# Shaping a minibinder against the chaperone IbpA

The starting design is an 89-residue helical minibinder with no confidently predicted position on its target, the HSP20-family chaperone IbpA from an unclassified Brevibacterium. Nothing here is measured: every structure and every effect on binding is computed.

Target sequence: MKETTRDSDVSRLQDLIDHSHLKSIDYYEVSARRFESESPAGESGNVSIDLAVRSDESEFGIRLTGTADFPQGQATVSVAGEYEAEDGFVVHERTVRHFANEVGVMTVLPYLREGVATITAKVFGSPVHLPIIPRGEITIDLEDPDSRESD

Starting binder: MDYKKALQEIMEKYGVSEEEIKEKALELINDFPGIRYFFKDLGLSPEEMVEELFKLMAGGVELPPIEQDMLESIKAFFIYKLEQKLKNQ

Modelled complex:
């Protein structure tokens, strides 16, 4: 029998918030290259941001990867907020996904934005600035598509 | 950017009082744990978080670049969501 899923999700999210803390901000990739051929100055490019989560026992991470694809070059920055839950607290991936949507993106995005702006300033010759609130909001589904509740 | 003026413009646009704006702000803080997480370790009540957010919106505090970016994101997000709430009801 399924209880009210929304109430369980909200309660578990609140518990995770109350029983965890940000341990560190870790960069997994900071890379860029400038294309050797001439590119038109001022041409628009494309920026995309990907959100991923992971959990392992009492630790979990919210990772943002930003890619800037412009006529003058390409850049990738991947950075995560690494969190730790208190003793004895069980971390569920569904709750981590909910945490990412409600808390994690807001916490990590400034680091991604600074990283992208910095590396593109150096390699492209001008900074690429991610918006303060990206259009289309960055979210992840609470249910892992490969995960099935059997039994 | 003048977020205090933005709030005044919202109040005029939708015909709402400052108290009504504070009620909506409280709803937003309760609905969006990310804002509460920003204030997490300060021991504030939801009402105190609303007051603190409004103080931060008034400006005058210089923060390191990352913290300032996070604060600007929170302020922009709050204004956007506040207007969405008033537009819908």
């Amino acid at each position: 029998m399924k209880e009210t899923t929304r109430d369980s999700d909200v309660s578990r999210l609140q518990d995770l918030i109350d029983h965890s803390h940000l341990k560190s901000i870790d960069y997994y990739e900071v890379s860029a290259r400038r294309f050797e051929s001439e590119s038109p100055a001022g041409e628009s490019g494309n920026v995309s941001i990907d959100l991923a989560v992971r959990s392992d026992e009492s630790e979990f991470g919210i990772r943002l990867t930003g890619t800037a694809d412009f006529p003058q070059g390409q850049a990738t920055v991947s950075v995560a907020g690494e969190y730790e839950a208190e003793d004895g607290f069980v971390v569920h991936e569904r709750t981590v996904r909910h945490f990412a949507n409600e808390v994690g993106v807001m916490t990590v995005l400034p680091y991604l934005r600074e990283g992208v702006a910095t590396i593109t300033a150096k390699v492209f010759g001008s900074p690429v600035h991610l918006p303060i609130i990206p259009r289309g909001e960055i979210t992840i589904d609470l249910e892992d598509p490969d995960s099935r509740e059997s039994d | 950017m003048d977020y205090k003026k933005a709030l005044q413009e919202i109040m005029e646009k939708y015909g709402v009082s400052e108290e009504e704006i504070k009620e909506k702000a409280l709803e937003l803080i309760n609905d969006f744990p990310g804002i509460r997480y920003f204030f997490k370790d300060l021991g504030l009540s939801p009402e105190e978080m609303v007051e603190e957010l409004f103080k931060l919106m008034a400006g005058g505090v210089e923060l390191p670049p990352i913290e300032q970016d996070m604060l600007e994101s929170i302020k922009a997000f709050f204004i956007y969501k506040l207007e969405q709430k008033l537009k819908n009801q």

Each candidate is built from, and compared with, the best design so far, called the reference. Substitutions are always in the binder, and target residues are marked as such.

## Gly34Ala, Asp69Ser, Ser73Asp and Phe77Glu

What follows from one substitution in helix 3 and three in helix 5?

Result: Predicted affinity rises, and this candidate becomes the reference. The binder now settles into a defined position. Ala34 and Glu77 rest against target Met106, while Ser69 touches target Pro110 and hydrogen-bonds to target Arg113. Asp73 forms a salt bridge with that arginine. Pairing opposite charges plausibly helps, though the four substitutions share the credit.

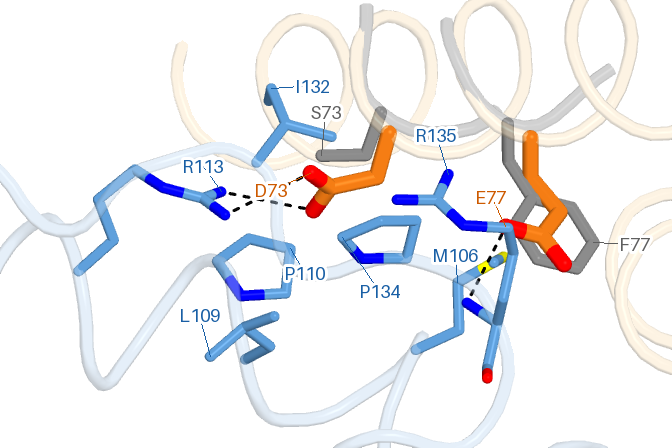
Ser73Asp and Phe77Glu near target Met106, Arg113 and Arg135, with old side chains gray, new ones orange and target residues blue. Only one of the repeated predictions is pictured each time, with dashes for its possible hydrogen bonds; some don't hold up in repeat predictions, and the text doesn't count them.

## Lys40Val and Ile74Thr

How do two short, branched side chains fare?

Result: The candidate scores far below the reference. Its placement becomes uncertain. In the reference, Lys40 on helix 3 lies against target Ile17 and hydrogen-bonds to the backbone of target Ile17 and Ser20, which valine's side chain cannot do. Ile74 on helix 5 only grazes target Met106, so losing the lysine seems the likelier cause.

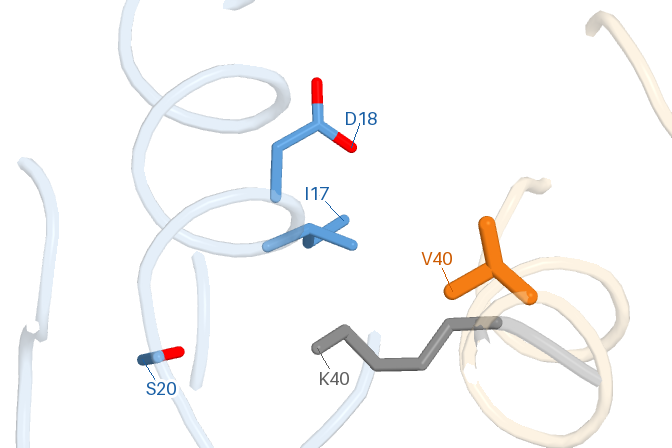
Lys40Val, overlaid on the reference pose, with target Ile17, Asp18 and Ser20.

## Lys40Ile and Ser69Gln

What about isoleucine at 40 and a longer polar residue at 69?

Result: A large predicted loss. No reliable binding arrangement emerges. Isoleucine also lacks the amine that Lys40 offers the target backbone, and glutamine may be too long for Ser69's place beside target Pro110 and Arg113. Either could be responsible.

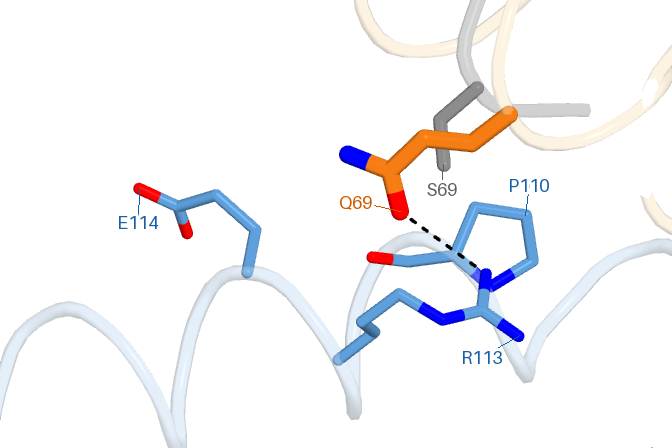
Ser69Gln beside target Pro110, Arg113 and Glu114.

## Arg36Thr, Ile66Val, Ile74Val and Tyr80Leu

What happens when four side chains shrink together?

Result: Predicted affinity falls sharply. The binder has no clear position. In the reference, Arg36 on helix 3 hydrogen-bonds to target Gln14. On helix 5, Ile66 sits against target Pro110 and Tyr111, Ile74 brushes target Met106, and Tyr80 leans on target Arg135. Shorter residues may fail to reach these partners, but the effects cannot be separated.

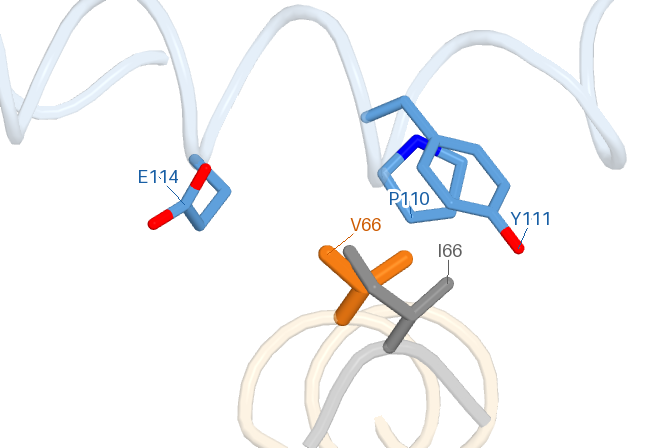
Ile66Val with target Pro110, Tyr111 and Glu114.

## Tyr37Leu and Ile66Glu

Can leucine stand in for tyrosine, and glutamate for isoleucine?

Result: The pair is expected to reduce affinity greatly. The model cannot place this candidate with confidence. Tyr37 on helix 3 nestles among target Ile17, Tyr83, Phe99 and Val103, a hydrophobic pocket that leucine probably fills less well. Glu66 puts a charge where isoleucine met the rings of target Pro110 and Tyr111.

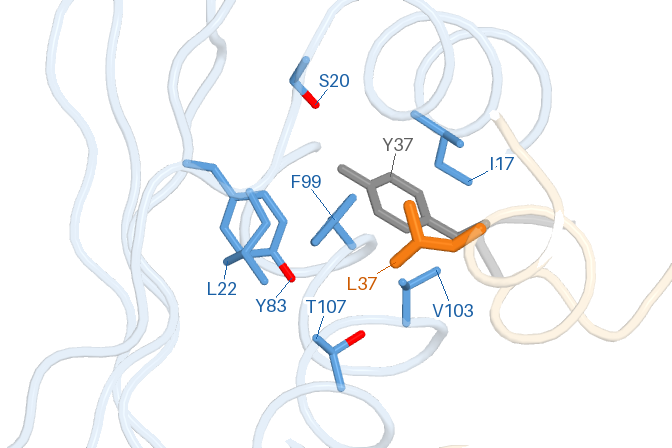
Tyr37Leu among target Ile17, Tyr83, Phe99 and Val103.

## Ala34Pro, Asp73His, Glu77Asp and Tyr80Trp

How does the binder respond to three new rings and a shorter acid?

Result: It scores well below the reference, by a wide margin. The defined pose disappears. Proline could distort helix 3 where Ala34 meets target Met106, and histidine lacks the negative charge that pairs Asp73 with target Arg113. The other substitutions alter residues lying against target Met106 and Arg135, so no single cause stands out.

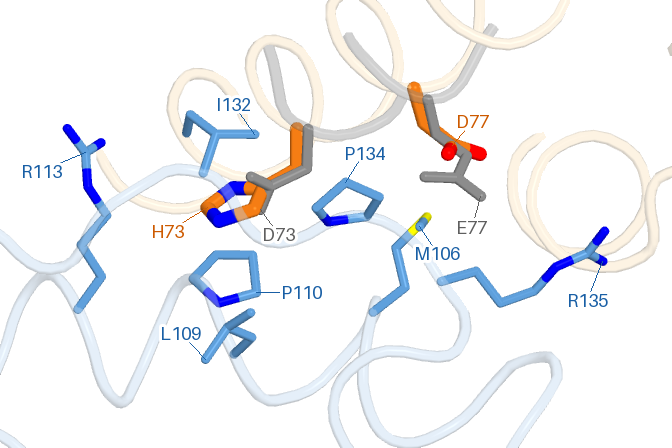
Asp73His and Glu77Asp near target Met106, Arg113 and Arg135.

## Met70Phe and Tyr80Phe

What do two phenylalanines do in helix 5?

Result: A large predicted gain makes this candidate the reference. Met70 lay against target Thr107 and Pro110, whereas Phe70 rests on target Met106, from which Glu77 draws back. Phe80 keeps the tyrosine's contact with target Arg135. Aromatic rings pair well with methionine, so the new partnership at 70 may explain the gain, although neither substitution is tested alone.

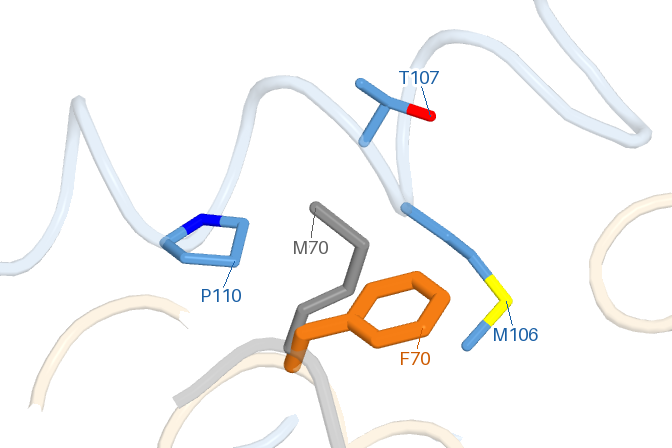
Met70Phe with target Met106, Thr107 and Pro110.

## Arg36Met, Glu72His, Asp73His and Phe80Gln

What if three charged residues and an aromatic one are replaced?

Result: Predicted affinity drops steeply. The binder's position is unresolved. The substitutions remove the groups that hydrogen-bond to target Gln14 and form the salt bridge with target Arg113, along with the ring against target Arg135. Glu72 only skims target Ile132 and probably matters less.

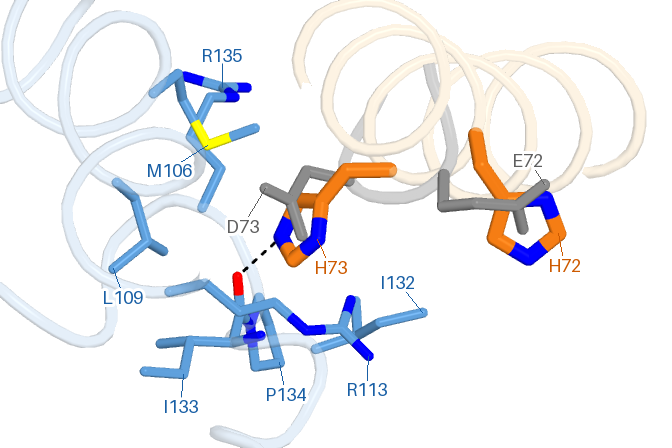
Asp73His and Glu72His near target Arg113, Ile132 and Arg135.

## Asp31Asn and Arg36His

How do an amide at 31 and a histidine at 36 compare?

Result: They score below the reference. Asp31 on helix 2 had only a glancing contact with target Glu102, while Arg36 hydrogen-bonded to target Gln14. Neither replacement touches the target consistently, and Lys40 loses its packing against target Ile17. Histidine may simply lack arginine's reach.

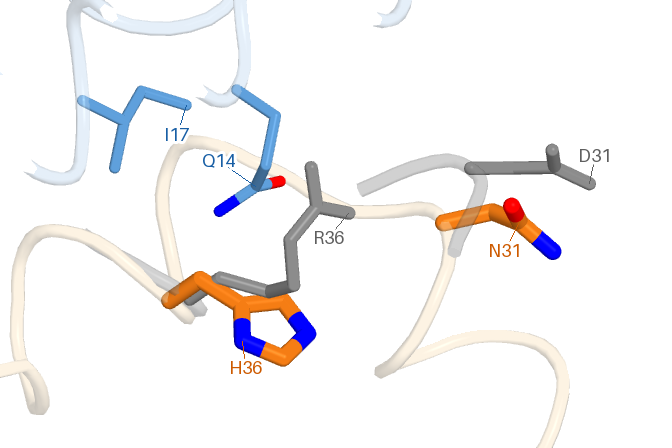
Arg36His and Asp31Asn, with target Gln14 and Ile17.

## Asp73Val and Phe80Tyr

What comes of valine at 73 with tyrosine restored at 80?

Result: The combination is expected to reduce affinity substantially. No dependable pose remains. Tyr80 lay against target Arg135 in an earlier reference that did have a defined position. Suspicion therefore falls mainly on valine, which cannot form a salt bridge with target Arg113.

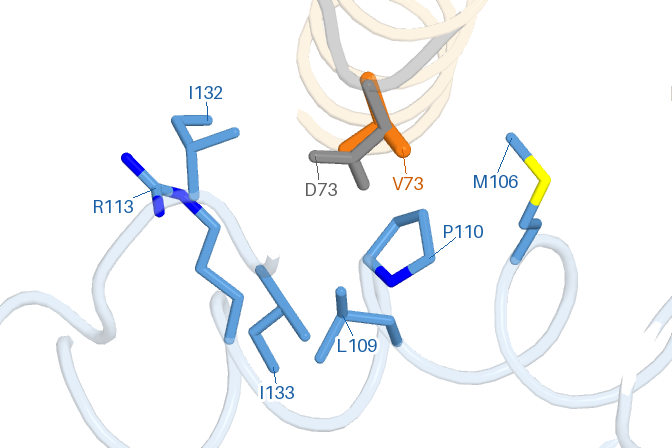
Asp73Val near target Met106, Pro110 and Arg113.

## Asp31Glu and Asp73Asn

What is the effect of swapping two aspartates for close relatives?

Result: A large predicted loss. Asn73 hydrogen-bonds to target Arg113 and the backbone of target Ile133, but the salt bridge is gone. Position 31 trades a faint contact with target Glu102 for one with target Arg135. That arginine also loses Phe80 and acquires an unfavorable positive neighbor, binder Lys81. The outcome suggests that neutral hydrogen bonds do not replace the charge at 73, though Glu31 may contribute.

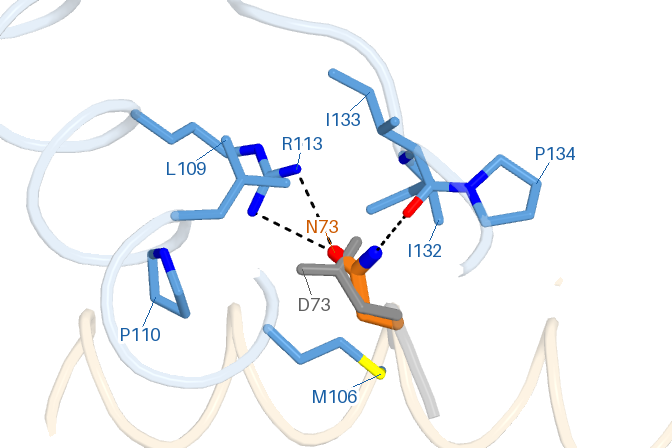
Asp73Asn with target Arg113, Ile132 and Ile133.

## Asp31Lys and Ser69Leu

How do a charge reversal and a larger hydrophobic residue fare?

Result: Predicted affinity falls a long way. The binder no longer adopts a clear position. Lysine might seem a good match for nearby target Glu102, but Asp31 hardly reached that residue. Leucine cannot make Ser69's hydrogen bond to target Arg113 and may crowd target Pro110, as glutamine may have done.

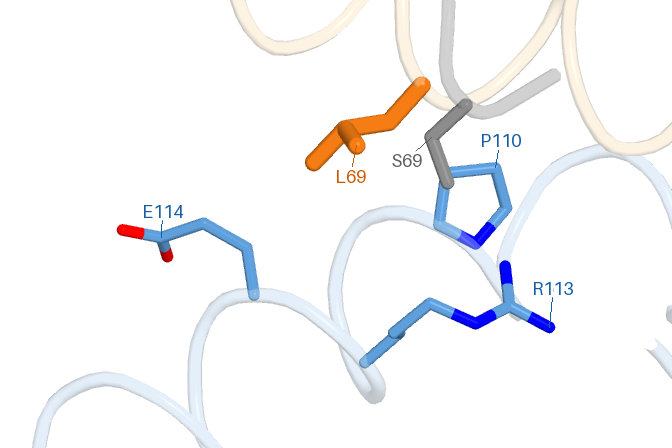
Ser69Leu beside target Pro110, Arg113 and Glu114.

## Glu77Phe and Phe80Tyr

What if positions 77 and 80 regain their starting residues?

Result: The candidate scores below the reference. Phe77 lies against target Met106 and Arg135, which Glu77 only brushed, and Tyr80 stays on target Arg135. Meanwhile, Lys40 loses its hydrogen bond to the backbone of target Ile17. The contacts do not clearly explain the loss, but closer packing here does not guarantee a predicted gain.

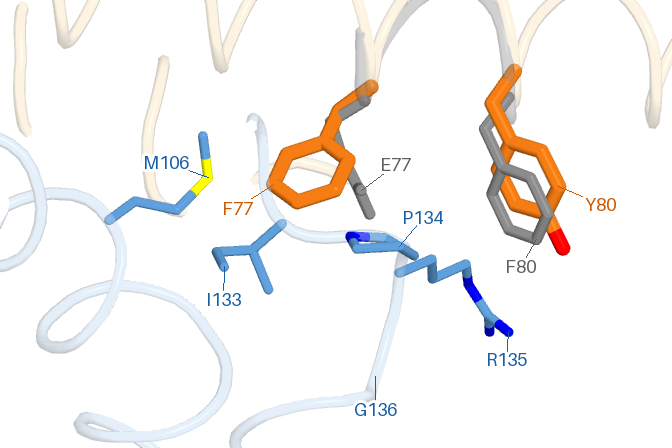
Glu77Phe and Phe80Tyr near target Met106 and Arg135.

## Pro33Ile, Tyr37Thr, Ile66Asp and Phe80Trp

What follows from two substitutions each in helices 3 and 5?

Result: A steep predicted loss. The placement is again uncertain. Threonine is probably too small for Tyr37's pocket, where the tyrosine also hydrogen-bonds to the backbone of target Ser20. Aspartate brings charge to Ile66's site on target Pro110 and Tyr111. These changes obscure any effect of replacing Pro33, against target Leu13 and Glu102, or Phe80, against target Arg135.

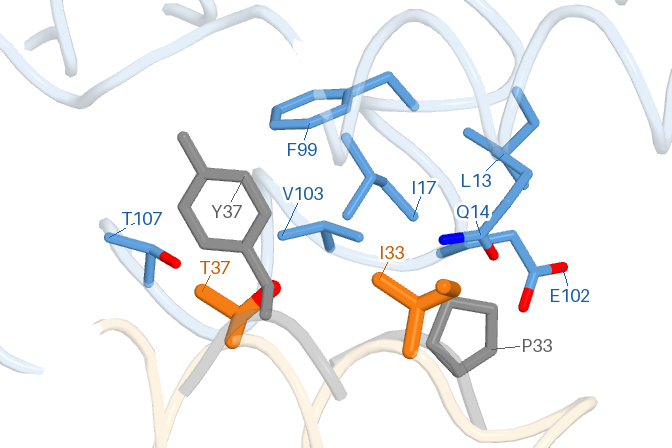
Tyr37Thr and Pro33Ile, overlaid on the reference pose, with target Leu13, Ile17, Phe99 and Val103.

## Phe70Trp and Glu72Ala

What happens when position 70 grows and 72 shrinks?

Result: Predicted affinity is about unchanged, and the reference stays. Trp70 only grazes target Met106 and Pro110, where Phe70 sat firmly on the methionine. Binder Phe32 also loses contact with target Met106. Ala72, however, fits more closely against target Ile132 than glutamate did, so opposing effects may cancel.

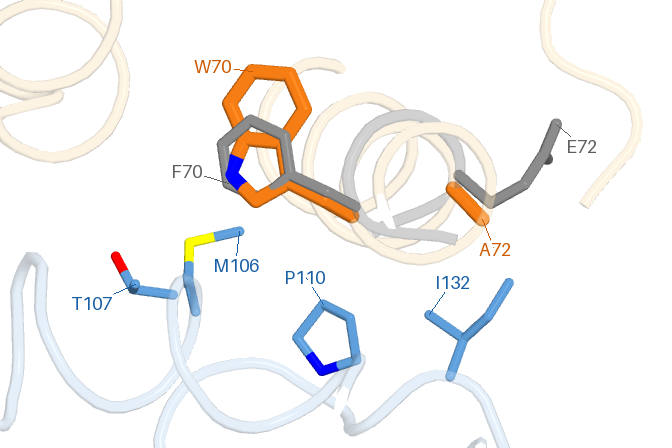
Phe70Trp and Glu72Ala with target Met106, Pro110 and Ile132.

## Pro33Phe and Ile74Ala

How does a phenylalanine at 33 combine with an alanine at 74?

Result: The pair is expected to enhance affinity, and the candidate becomes the reference. Phe33 keeps proline's contacts with target Leu13 and Glu102 and also reaches target Ile17, against which Lys40 no longer packs. Ala74 only brushes target Met106, where Ile74 had come to sit closely. Broader hydrophobic coverage by Phe33 is a plausible explanation, though the alanine may contribute.

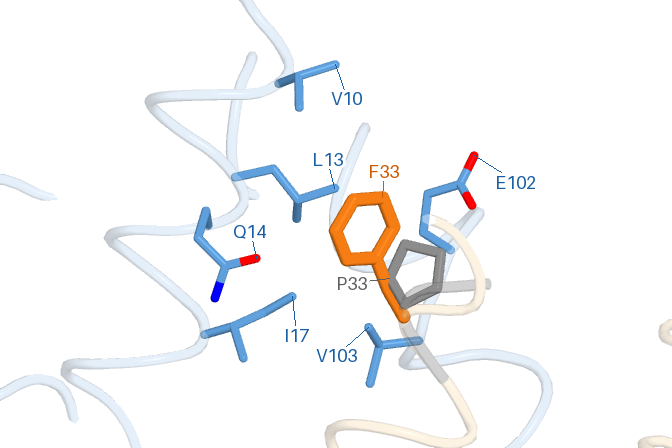
Pro33Phe with target Leu13, Ile17 and Glu102.

## The final design

This last candidate is the best overall. It scores far above the start and has a confidently predicted interface. It carries Pro33Phe, Gly34Ala, Asp69Ser, Met70Phe, Ser73Asp, Ile74Ala, Phe77Glu and Tyr80Phe.

Final binder: MDYKKALQEIMEKYGVSEEEIKEKALELINDFFAIRYFFKDLGLSPEEMVEELFKLMAGGVELPPIEQSFLEDAKAEFIFKLEQKLKNQ

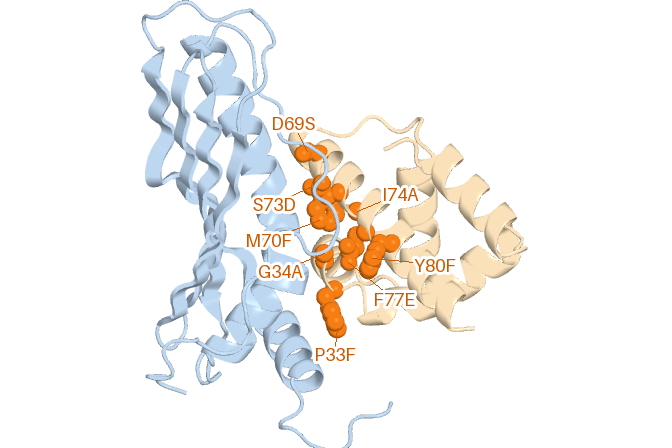
The whole final complex, with the target pale blue, the binder pale orange and side chains that differ from the start as orange spheres.

## What this target wants

On binder helix 3, the predictions favor aromatic residues: Phe33 over target Leu13 and Ile17, and Tyr37 in the pocket of target Ile17, Tyr83, Phe99 and Val103, hydrogen-bonding to target Ser20 and the His21 backbone. Small Ala34 fits against target Met106, with a backbone hydrogen bond to target Glu102. Long hydrogen-bond donors suit positions 36 and 40, where arginine reaches target Gln14 and lysine the backbone of target Ser20.

On helix 5, they favor hydrophobic Ile66 against target Pro110 and Tyr111, and Phe70 on target Met106. Target Arg113 is best met by small, polar Ser69 and negatively charged Asp73, while Glu77 and Phe80 lie against target Arg135.

The predictions argue against shrinking Tyr37, shortening Arg36 or Lys40, placing an acid at 66, enlarging Ser69 or removing the charge at 73. Because every candidate combines substitutions, these preferences are inferences from recurring patterns.